The target is an L,D-TPase catalytic domain-containing protein from Alphaproteobacteria.

Target sequence: MREAVQPAAIDDSGAKTESLQLASRTPSSFPKFHIRTTALPKLADMVLVRKGARTLSLMKDGGIIRSFRMALGKTPVGHKVFEGDGRTPEGFYTIDARRAASNFYKALHISYPRPDDVSRARALGASPGGAIMIHGLPNDISADYVGHPYEDWTDGCIAVTNAEMDEIWKMVSPGIPIVILP

Starting minibinder: QDEDDEGEEDEEFERQFRIALKALFKVFDDPDELIRILIRFARENPQYAKLIYKVLKELFAEEAEEDEERQ

The predicted pose of the binder on its target:
Amino acid sequence: MREAVQPAAIDDSGAKTESLQLASRTPSSFPKFHIRTTALPKLADMVLVRKGARTLSLMKDGGIIRSFRMALGKTPVGHKVFEGDGRTPEGFYTIDARRAASNFYKALHISYPRPDDVSRARALGASPGGAIMIHGLPNDISADYVGHPYEDWTDGCIAVTNAEMDEIWKMVSPGIPIVILP
Amino acid sequence: QDEDDEGEEDEEFERQFRIALKALFKVFDDPDELIRILIRFARENPQYAKLIYKVLKELFAEEAEEDEERQ
Repeated sequence: MREAVQPAAIDDSGAKTESLQLASRTPSSFPKFHIRTTALPKLADMVLVRKGARTLSLMKDGGIIRSFRMALGKTPVGHKVFEGDGRTPEGFYTIDARRAASNFYKALHISYPRPDDVSRARALGASPGGAIMIHGLPNDISADYVGHPYEDWTDGCIAVTNAEMDEIWKMVSPGIPIVILP
Repeated sequence: QDEDDEGEEDEEFERQFRIALKALFKVFDDPDELIRILIRFARENPQYAKLIYKVLKELFAEEAEEDEERQ
């Protein structure tokens, strides 16, 4: 069974609404309605990529708050070893930068290579590569043209659609961890 | 240890890794599945093996203490 985590009683009554902020005045007056675009998204505290499943999940407080299908590098099995190998890294990294202007719509930078990635590539006489991102589609190109998401079409980055990248952009701030599992 | 060198970066990485693993265990329905994934990952990536096993041992020790405090 899958519920080995704390099955003990959950005290959610401590969910922290500032109680004094709930002391409202007018009991029956409605605020004016207008058409809202969307509720503000929750901020993620971790990104989980499962390469075999082709899922990218945004997490908050140990729960998944949003998941996306994604495409990988052209050589989708195995941890990236050197520049040009077409592999998407595996391991524990950080989302450490944003790029609002990208040839792939928008991008979030992943902290590949780490020192151990560099050392491994150098032992082979090669560069570890870099510029591994989560990003959208190539500018002015449809998903169908690159085969997204059914084809792994990147050089090692993790790709989603532009609409999905907009969601990720709103929910992911630089500084949070990303875990990339096989 | 009061140097701003690789030792501090390793401690920060270990700290972030521990936080990430706690979150992963909350997400997976079957924690044994996650453990199997992590063990396989450690065997395929020896540079992570000591860290993975250290953190797993610590997390299980914390769980045992919490259960006893509740008793």

All structures and binding outcomes described here were computed, and none was measured.

## Step 1: F13L + D30Q

F13L + D30Q came out behind the starting design in the prediction. On the binder's first helix, F13 had packed against target F92 and R114, while D30, in the following loop, had no stable partner. The mutant could not be placed confidently, so neither mutation could be singled out. The starting design remained the incumbent.

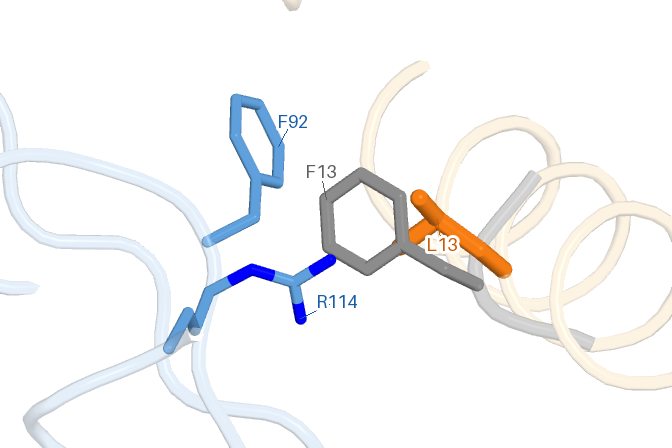
F13L beside target F92 and R114, with the old side chain gray, the new one orange and target residues blue. In every panel, a dashed line is a polar contact in that particular model; the discussion ignores those that don't recur across predictions.

## Step 2: P31K

P31K left predicted binding about the same. Neither proline nor lysine at this second-helix position touched the target consistently. Binder A23 lost contact with target M46 at no evident cost, and the incumbent stayed.

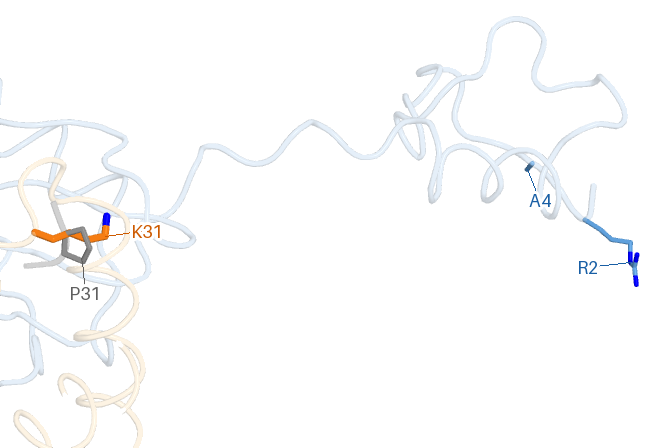
P31K with target R2 and A4.

## Step 3: D29L

The predicted effect of D29L was neutral, and it was not kept. This binder loop residue made no lasting target contact in either form, so the added hydrophobic surface apparently had nothing to cover.

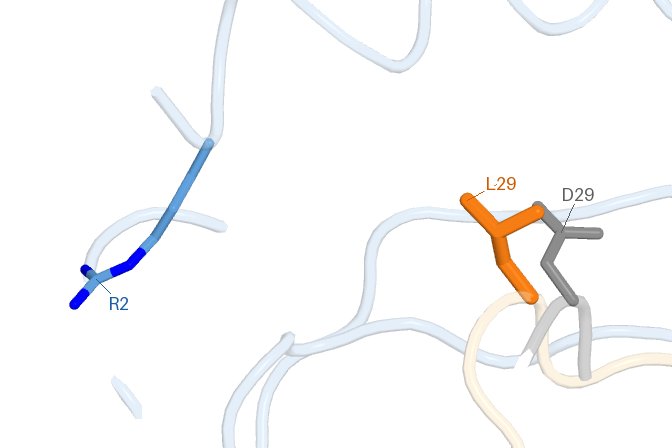
D29L with target R2.

## Step 4: Q16N

Q16N outperformed the incumbent by a wide margin in silico and replaced it. Glutamine on the first helix had only grazed target T94. Asparagine hydrogen-bonded to T94 and to the backbone of target G175, and packed against target P177.

The pose also shifted. Binder I19 reached target P177, binder L24 reached target V179, and binder K26 hydrogen-bonded to the backbone of target D61. Binder V27 left target I64, and binder F28 and E33 left target R50. The new polar anchor probably contributed, although its effect could not be separated from the repositioning.

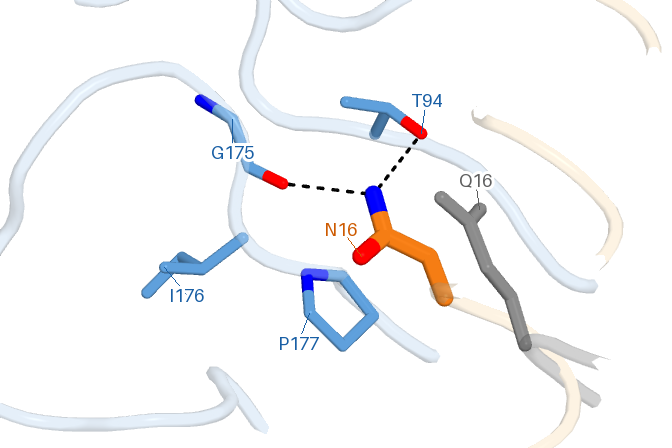
Q16N with target T94, G175, I176 and P177.

## Step 5: I37V

I37V was predicted to impair binding severely and was discarded. Isoleucine on the second helix had lightly touched target L181, whereas valine had no persistent contact, and binder L21 lost its packing on target F92. Removing a methyl group may have disturbed how the helices sat together, but these small contact changes did not explain so large a loss.

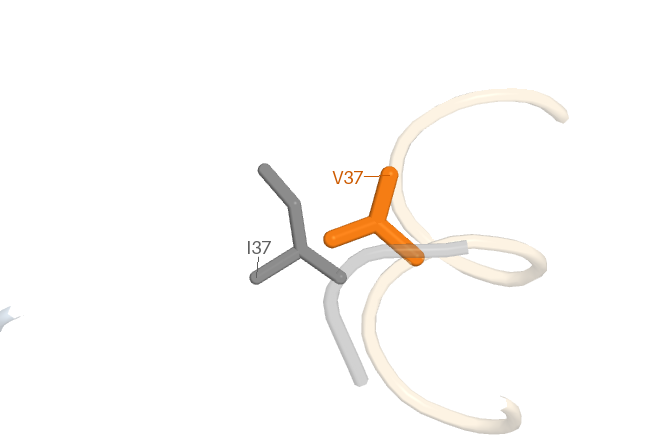
I37V, with the old binder overlaid on the new pose and no target residue close enough to draw.

## Step 6: R40Y + F41L

With R40Y + F41L, predicted binding was stronger, and the pair entered the incumbent. On the second helix, R40 had lacked a stable partner. Tyrosine hydrogen-bonded to target E90 and packed against it and target P182, a setting suited to a ring with a polar tip. Next door, F41 had covered target G91 and F92, while leucine rested on E90.

Binder A20, F28 and I37 gained packing on target M46, R50 and L181, respectively. Binder L21, L24 and K26 lost their respective contacts with target F92, V179 and D61. This step alone could not divide the credit between the mutations.

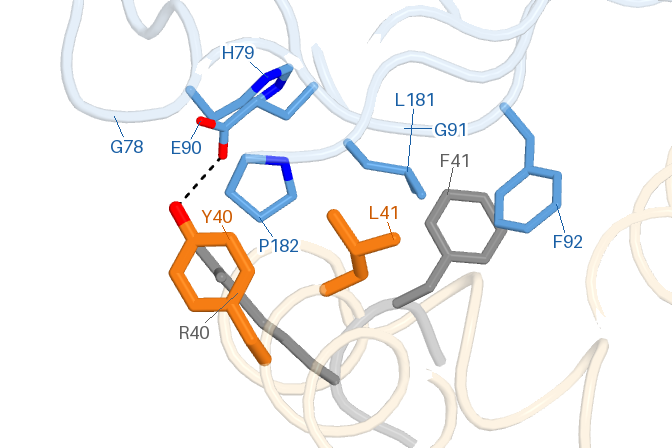
R40Y + F41L with target residues including E90, G91, F92 and P182.

## Step 7: F13D

F13D came out far behind in the prediction and was dropped. Aspartate formed a salt bridge with target R114 but gave up the phenyl ring's packing on R114 and target F92. Binder L38 also left F92, and binder A20 left target M46. An ion pair was apparently a poor substitute for a broad face laid against these side chains.

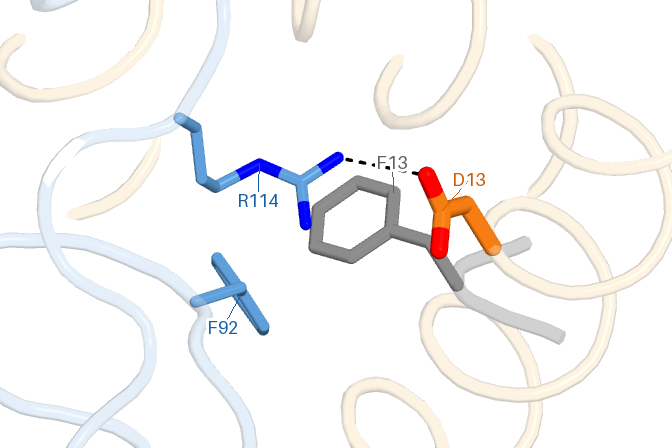
F13D with target F92 and R114.

## Step 8: Y40Q + P46Q

Y40Q + P46Q underperformed in silico, leaving the incumbent in place. Binder Q40 retained none of tyrosine's contacts with target E90 and P182. On the third helix, Q46 made a backbone hydrogen bond to target D116, where proline had made no regular contact. Binder E33 regained its salt bridge with target R50, but binder E44 came close to the like-charged E90. Losing tyrosine was a plausible cause, though the mutations were not separated.

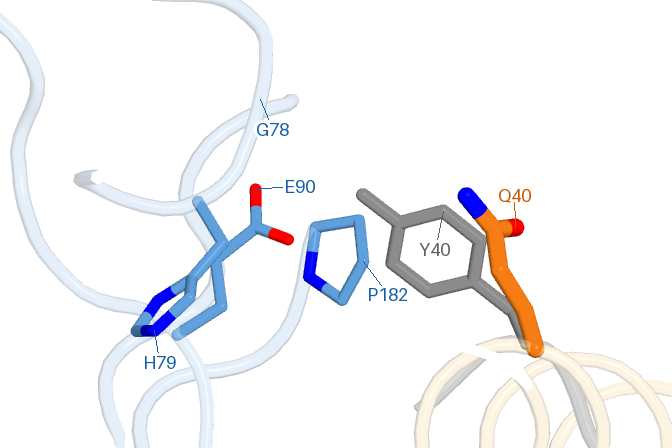
Y40Q with target G78, H79, E90 and P182.

## Step 9: Y40I

Predicted binding was weaker with Y40I, which was not retained. Isoleucine lost both the hydrogen bond to target E90 and the packing on E90 and target P182. This single mutation showed that tyrosine mattered, probably because its reach and hydroxyl offered more than hydrophobicity alone.

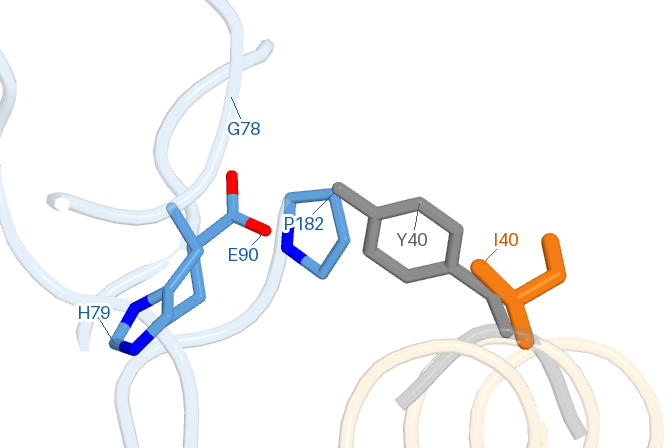
Y40I with target G78, H79, E90 and P182.

## Step 10: N16K

N16K came out level in the prediction, so asparagine stayed. Lysine preserved the hydrogen bond to the target G175 backbone and the packing on target P177, and restored the bond to target T94 that the incumbent by then lacked. Binder F17 gained target Y93, P177 and V179, while binder A20, L24 and L38 left target F92. Since a long residue served as well as a short one, engaging G175 and P177 seemed more important than length.

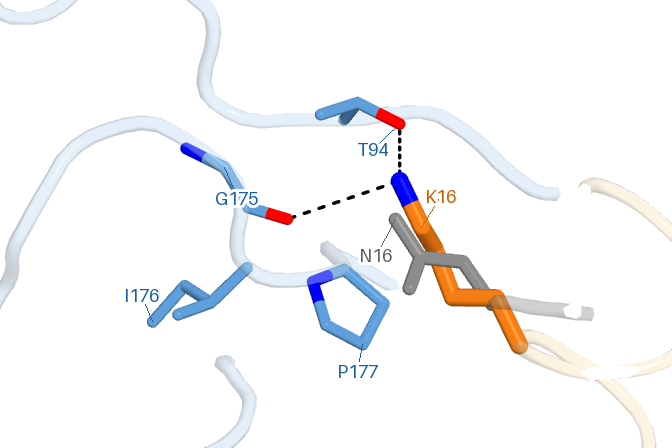
N16K with target T94, G175, I176 and P177.

## Step 11: F17S

F17S made little difference to predicted binding and was not adopted. Serine on the first helix still touched target F92, as phenylalanine had. Binder L21 joined it there as binder A20 and L24 withdrew. Binder N16 lost its bond to target G175, and binder E33 paired with target R50. These exchanges may have balanced, and the ring at position 17 appeared dispensable.

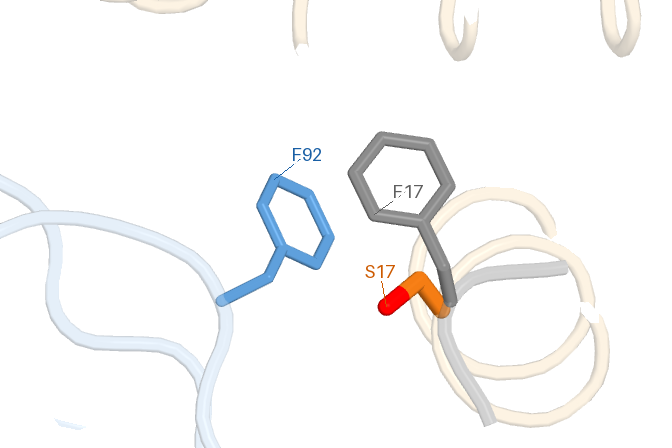
F17S with target F92.

## Step 12: D10E + Q47A

The predicted effect of D10E + Q47A was negligible, and the incumbent stood. On the first helix, E10 formed a salt bridge with target R114, where aspartate had had no regular partner. On the third, alanine only brushed target D116, against which Q47 had packed. Binder E33 also paired with target R50. The changes could have offset each other or mattered little individually.

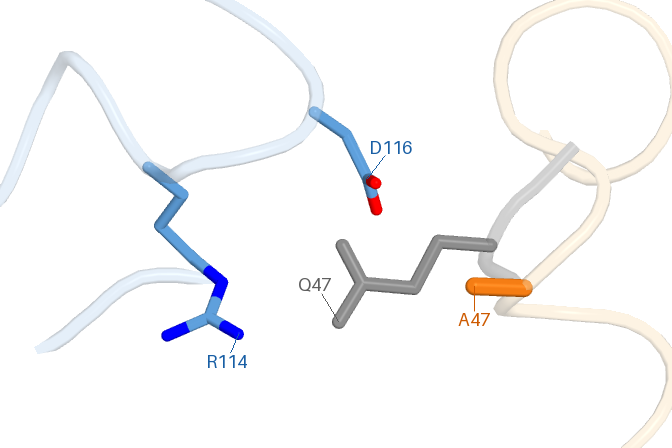
Q47A with target R114 and D116.

## Step 13: E44R

E44R was predicted to improve binding and became the incumbent. Glutamate on the second helix had made only a backbone hydrogen bond to target R120. Arginine kept that bond, packed against target H79 and R120, and engaged target E90 through a salt bridge and a hydrogen bond to its backbone. The salt bridge between binder E33 and target R50 also returned. Reversing the charge beside acidic E90 probably helped enough to outweigh the nearby positive charge of R120.

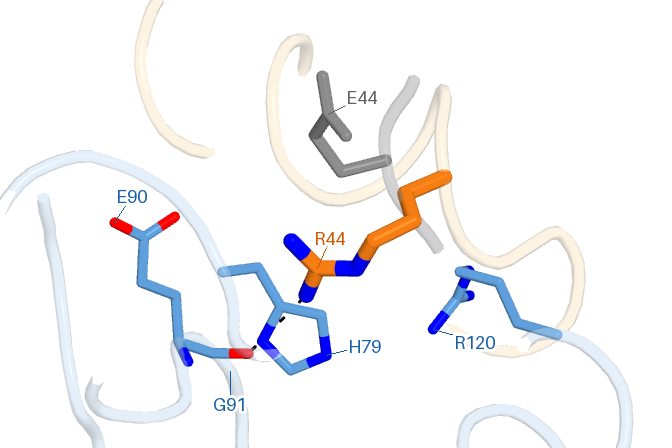
E44R with target H79, E90, G91 and R120.

## Step 14: L21I

L21I performed on a par with the incumbent in silico and was not kept. On the first helix, isoleucine packed against target F92, which leucine had only skimmed. Binder A23 gained target M46, while binder A20 lost target P177. Either hydrophobic isomer seemed adequate.

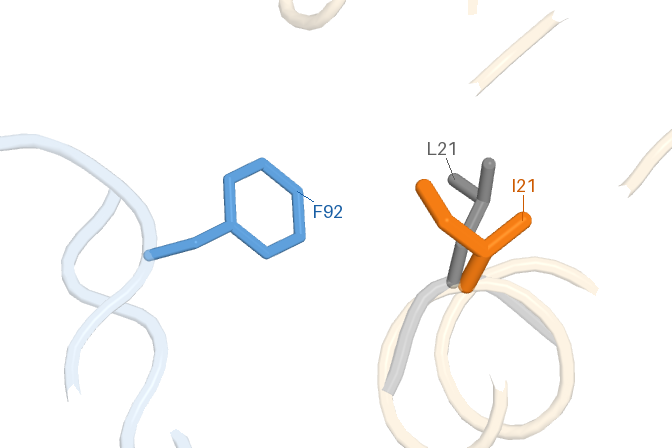
L21I with target F92.

## Step 15: L41E

The predicted effect of L41E was strongly negative, and leucine stayed. It had packed against target E90. Glutamate instead packed on target F92, hydrogen-bonded to its backbone and formed a salt bridge with target R114.

Binder F13 lost both F92 and R114, and binder R44 bonded to target Y93 while approaching the like-charged R114. Binder V27 moved from target M59 to target L48. The new charge probably favored an arrangement that sacrificed more useful packing.

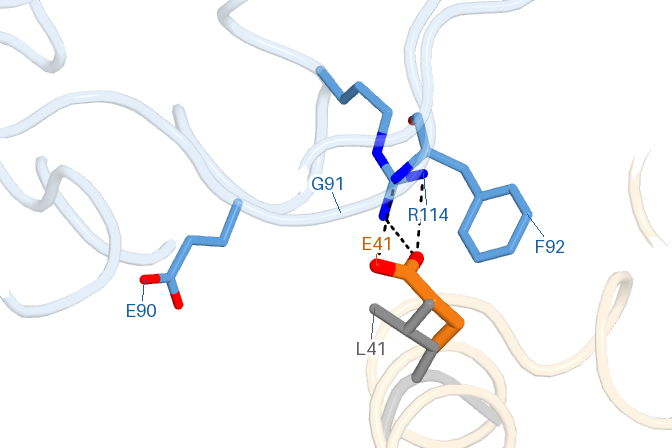
L41E with target E90, G91, F92 and R114, the old binder overlaid on the new pose.

## Step 16: L21I + V27L

Predicted binding was essentially unchanged by L21I + V27L, and neither was carried forward. Binder I21 again made fuller contact with target F92 than leucine had. At the end of the first helix, L27 packed on target M59 and I64 just as valine had. Binder A20 lost target P177, and binder F28 and E33 lost target R50. With L21I already neutral alone, the larger residue at 27 appeared to add little.

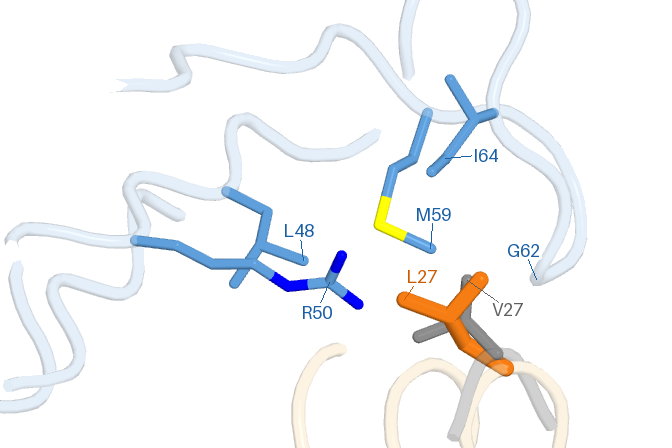
V27L with target residues including M59 and I64.

## Step 17: F28Q

F28Q came out even in the prediction, so the incumbent was retained. Phenylalanine in the binder's loop had packed against target R50 and L181. Glutamine only grazed R50, and binder E33 lost its salt bridge there. This part of the interface apparently contributed little.

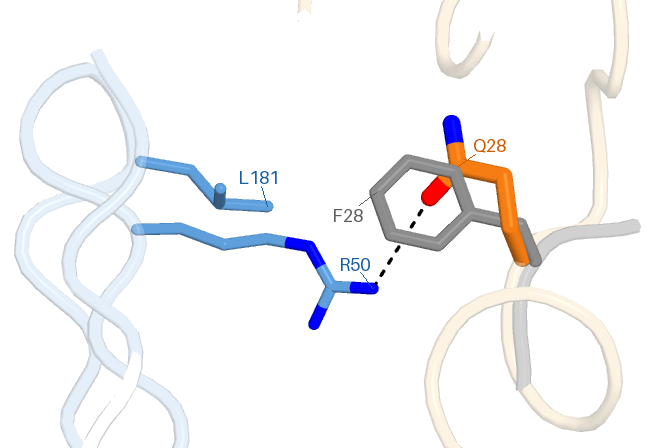
F28Q with target R50 and L181.

## Step 18: F13H

F13H matched the incumbent in silico without replacing it. Histidine preserved the packing on target F92 and R114, and binder A23 gained target M46. Given the large loss with aspartate and the uncertain pose of the leucine double mutant, position 13 seemed to favor a flat ring, even a fairly polar one.

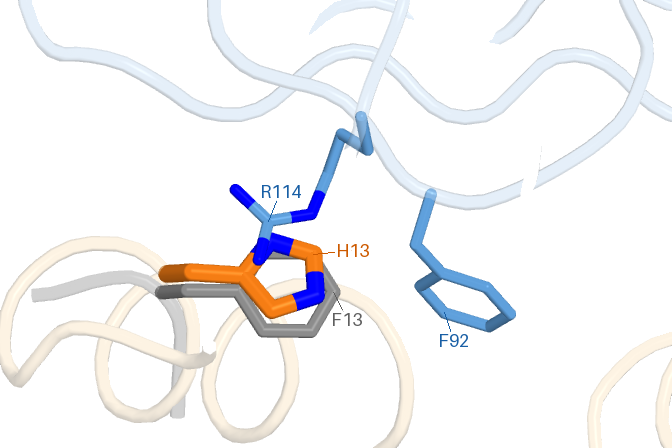
F13H with target F92 and R114.

## What the predictions favor

The best design carried Q16N + R40Y + F41L + E44R. It came out far ahead of the start in the prediction, with a confidently modelled interface.

Final minibinder: QDEDDEGEEDEEFERNFRIALKALFKVFDDPDELIRILIYLARRNPQYAKLIYKVLKELFAEEAEEDEERQ

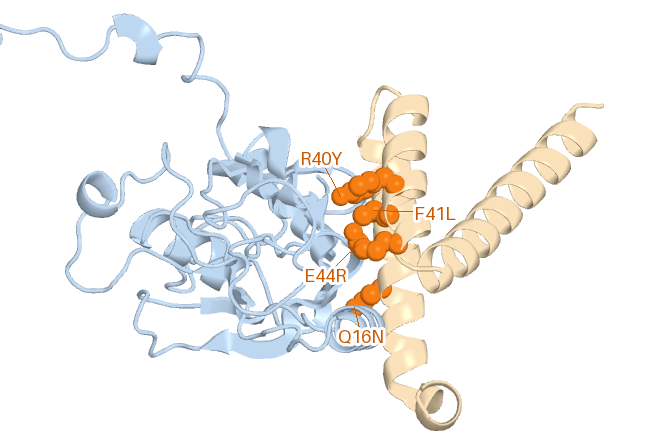
The final complex, with the target pale blue, the binder pale orange and side chains differing from the start as orange spheres.

The predictions favor a binder that covers target F92 and anchors itself on either side. Binder position 13 wants an aromatic ring, phenylalanine or histidine, against target F92 and R114. Position 16 suits a hydrogen-bond donor that engages target G175 and P177, with asparagine and lysine both preferred to the original glutamine. Around target E90, the favored combination is tyrosine at 40, an uncharged hydrophobic residue such as leucine at 41, and arginine at 44. Isoleucine is preferred at 37, for reasons the contacts leave unclear.

Binder positions 17, 21, 27, 28, 29 and 31 tolerated the substitutions tried. The predictions argue against shortening I37, removing Y40, or placing acidic residues at 13 or 41. Both acidic substitutions gained a salt bridge to target R114, yet both lost F13-type packing on F92 and were predicted to bind much more weakly.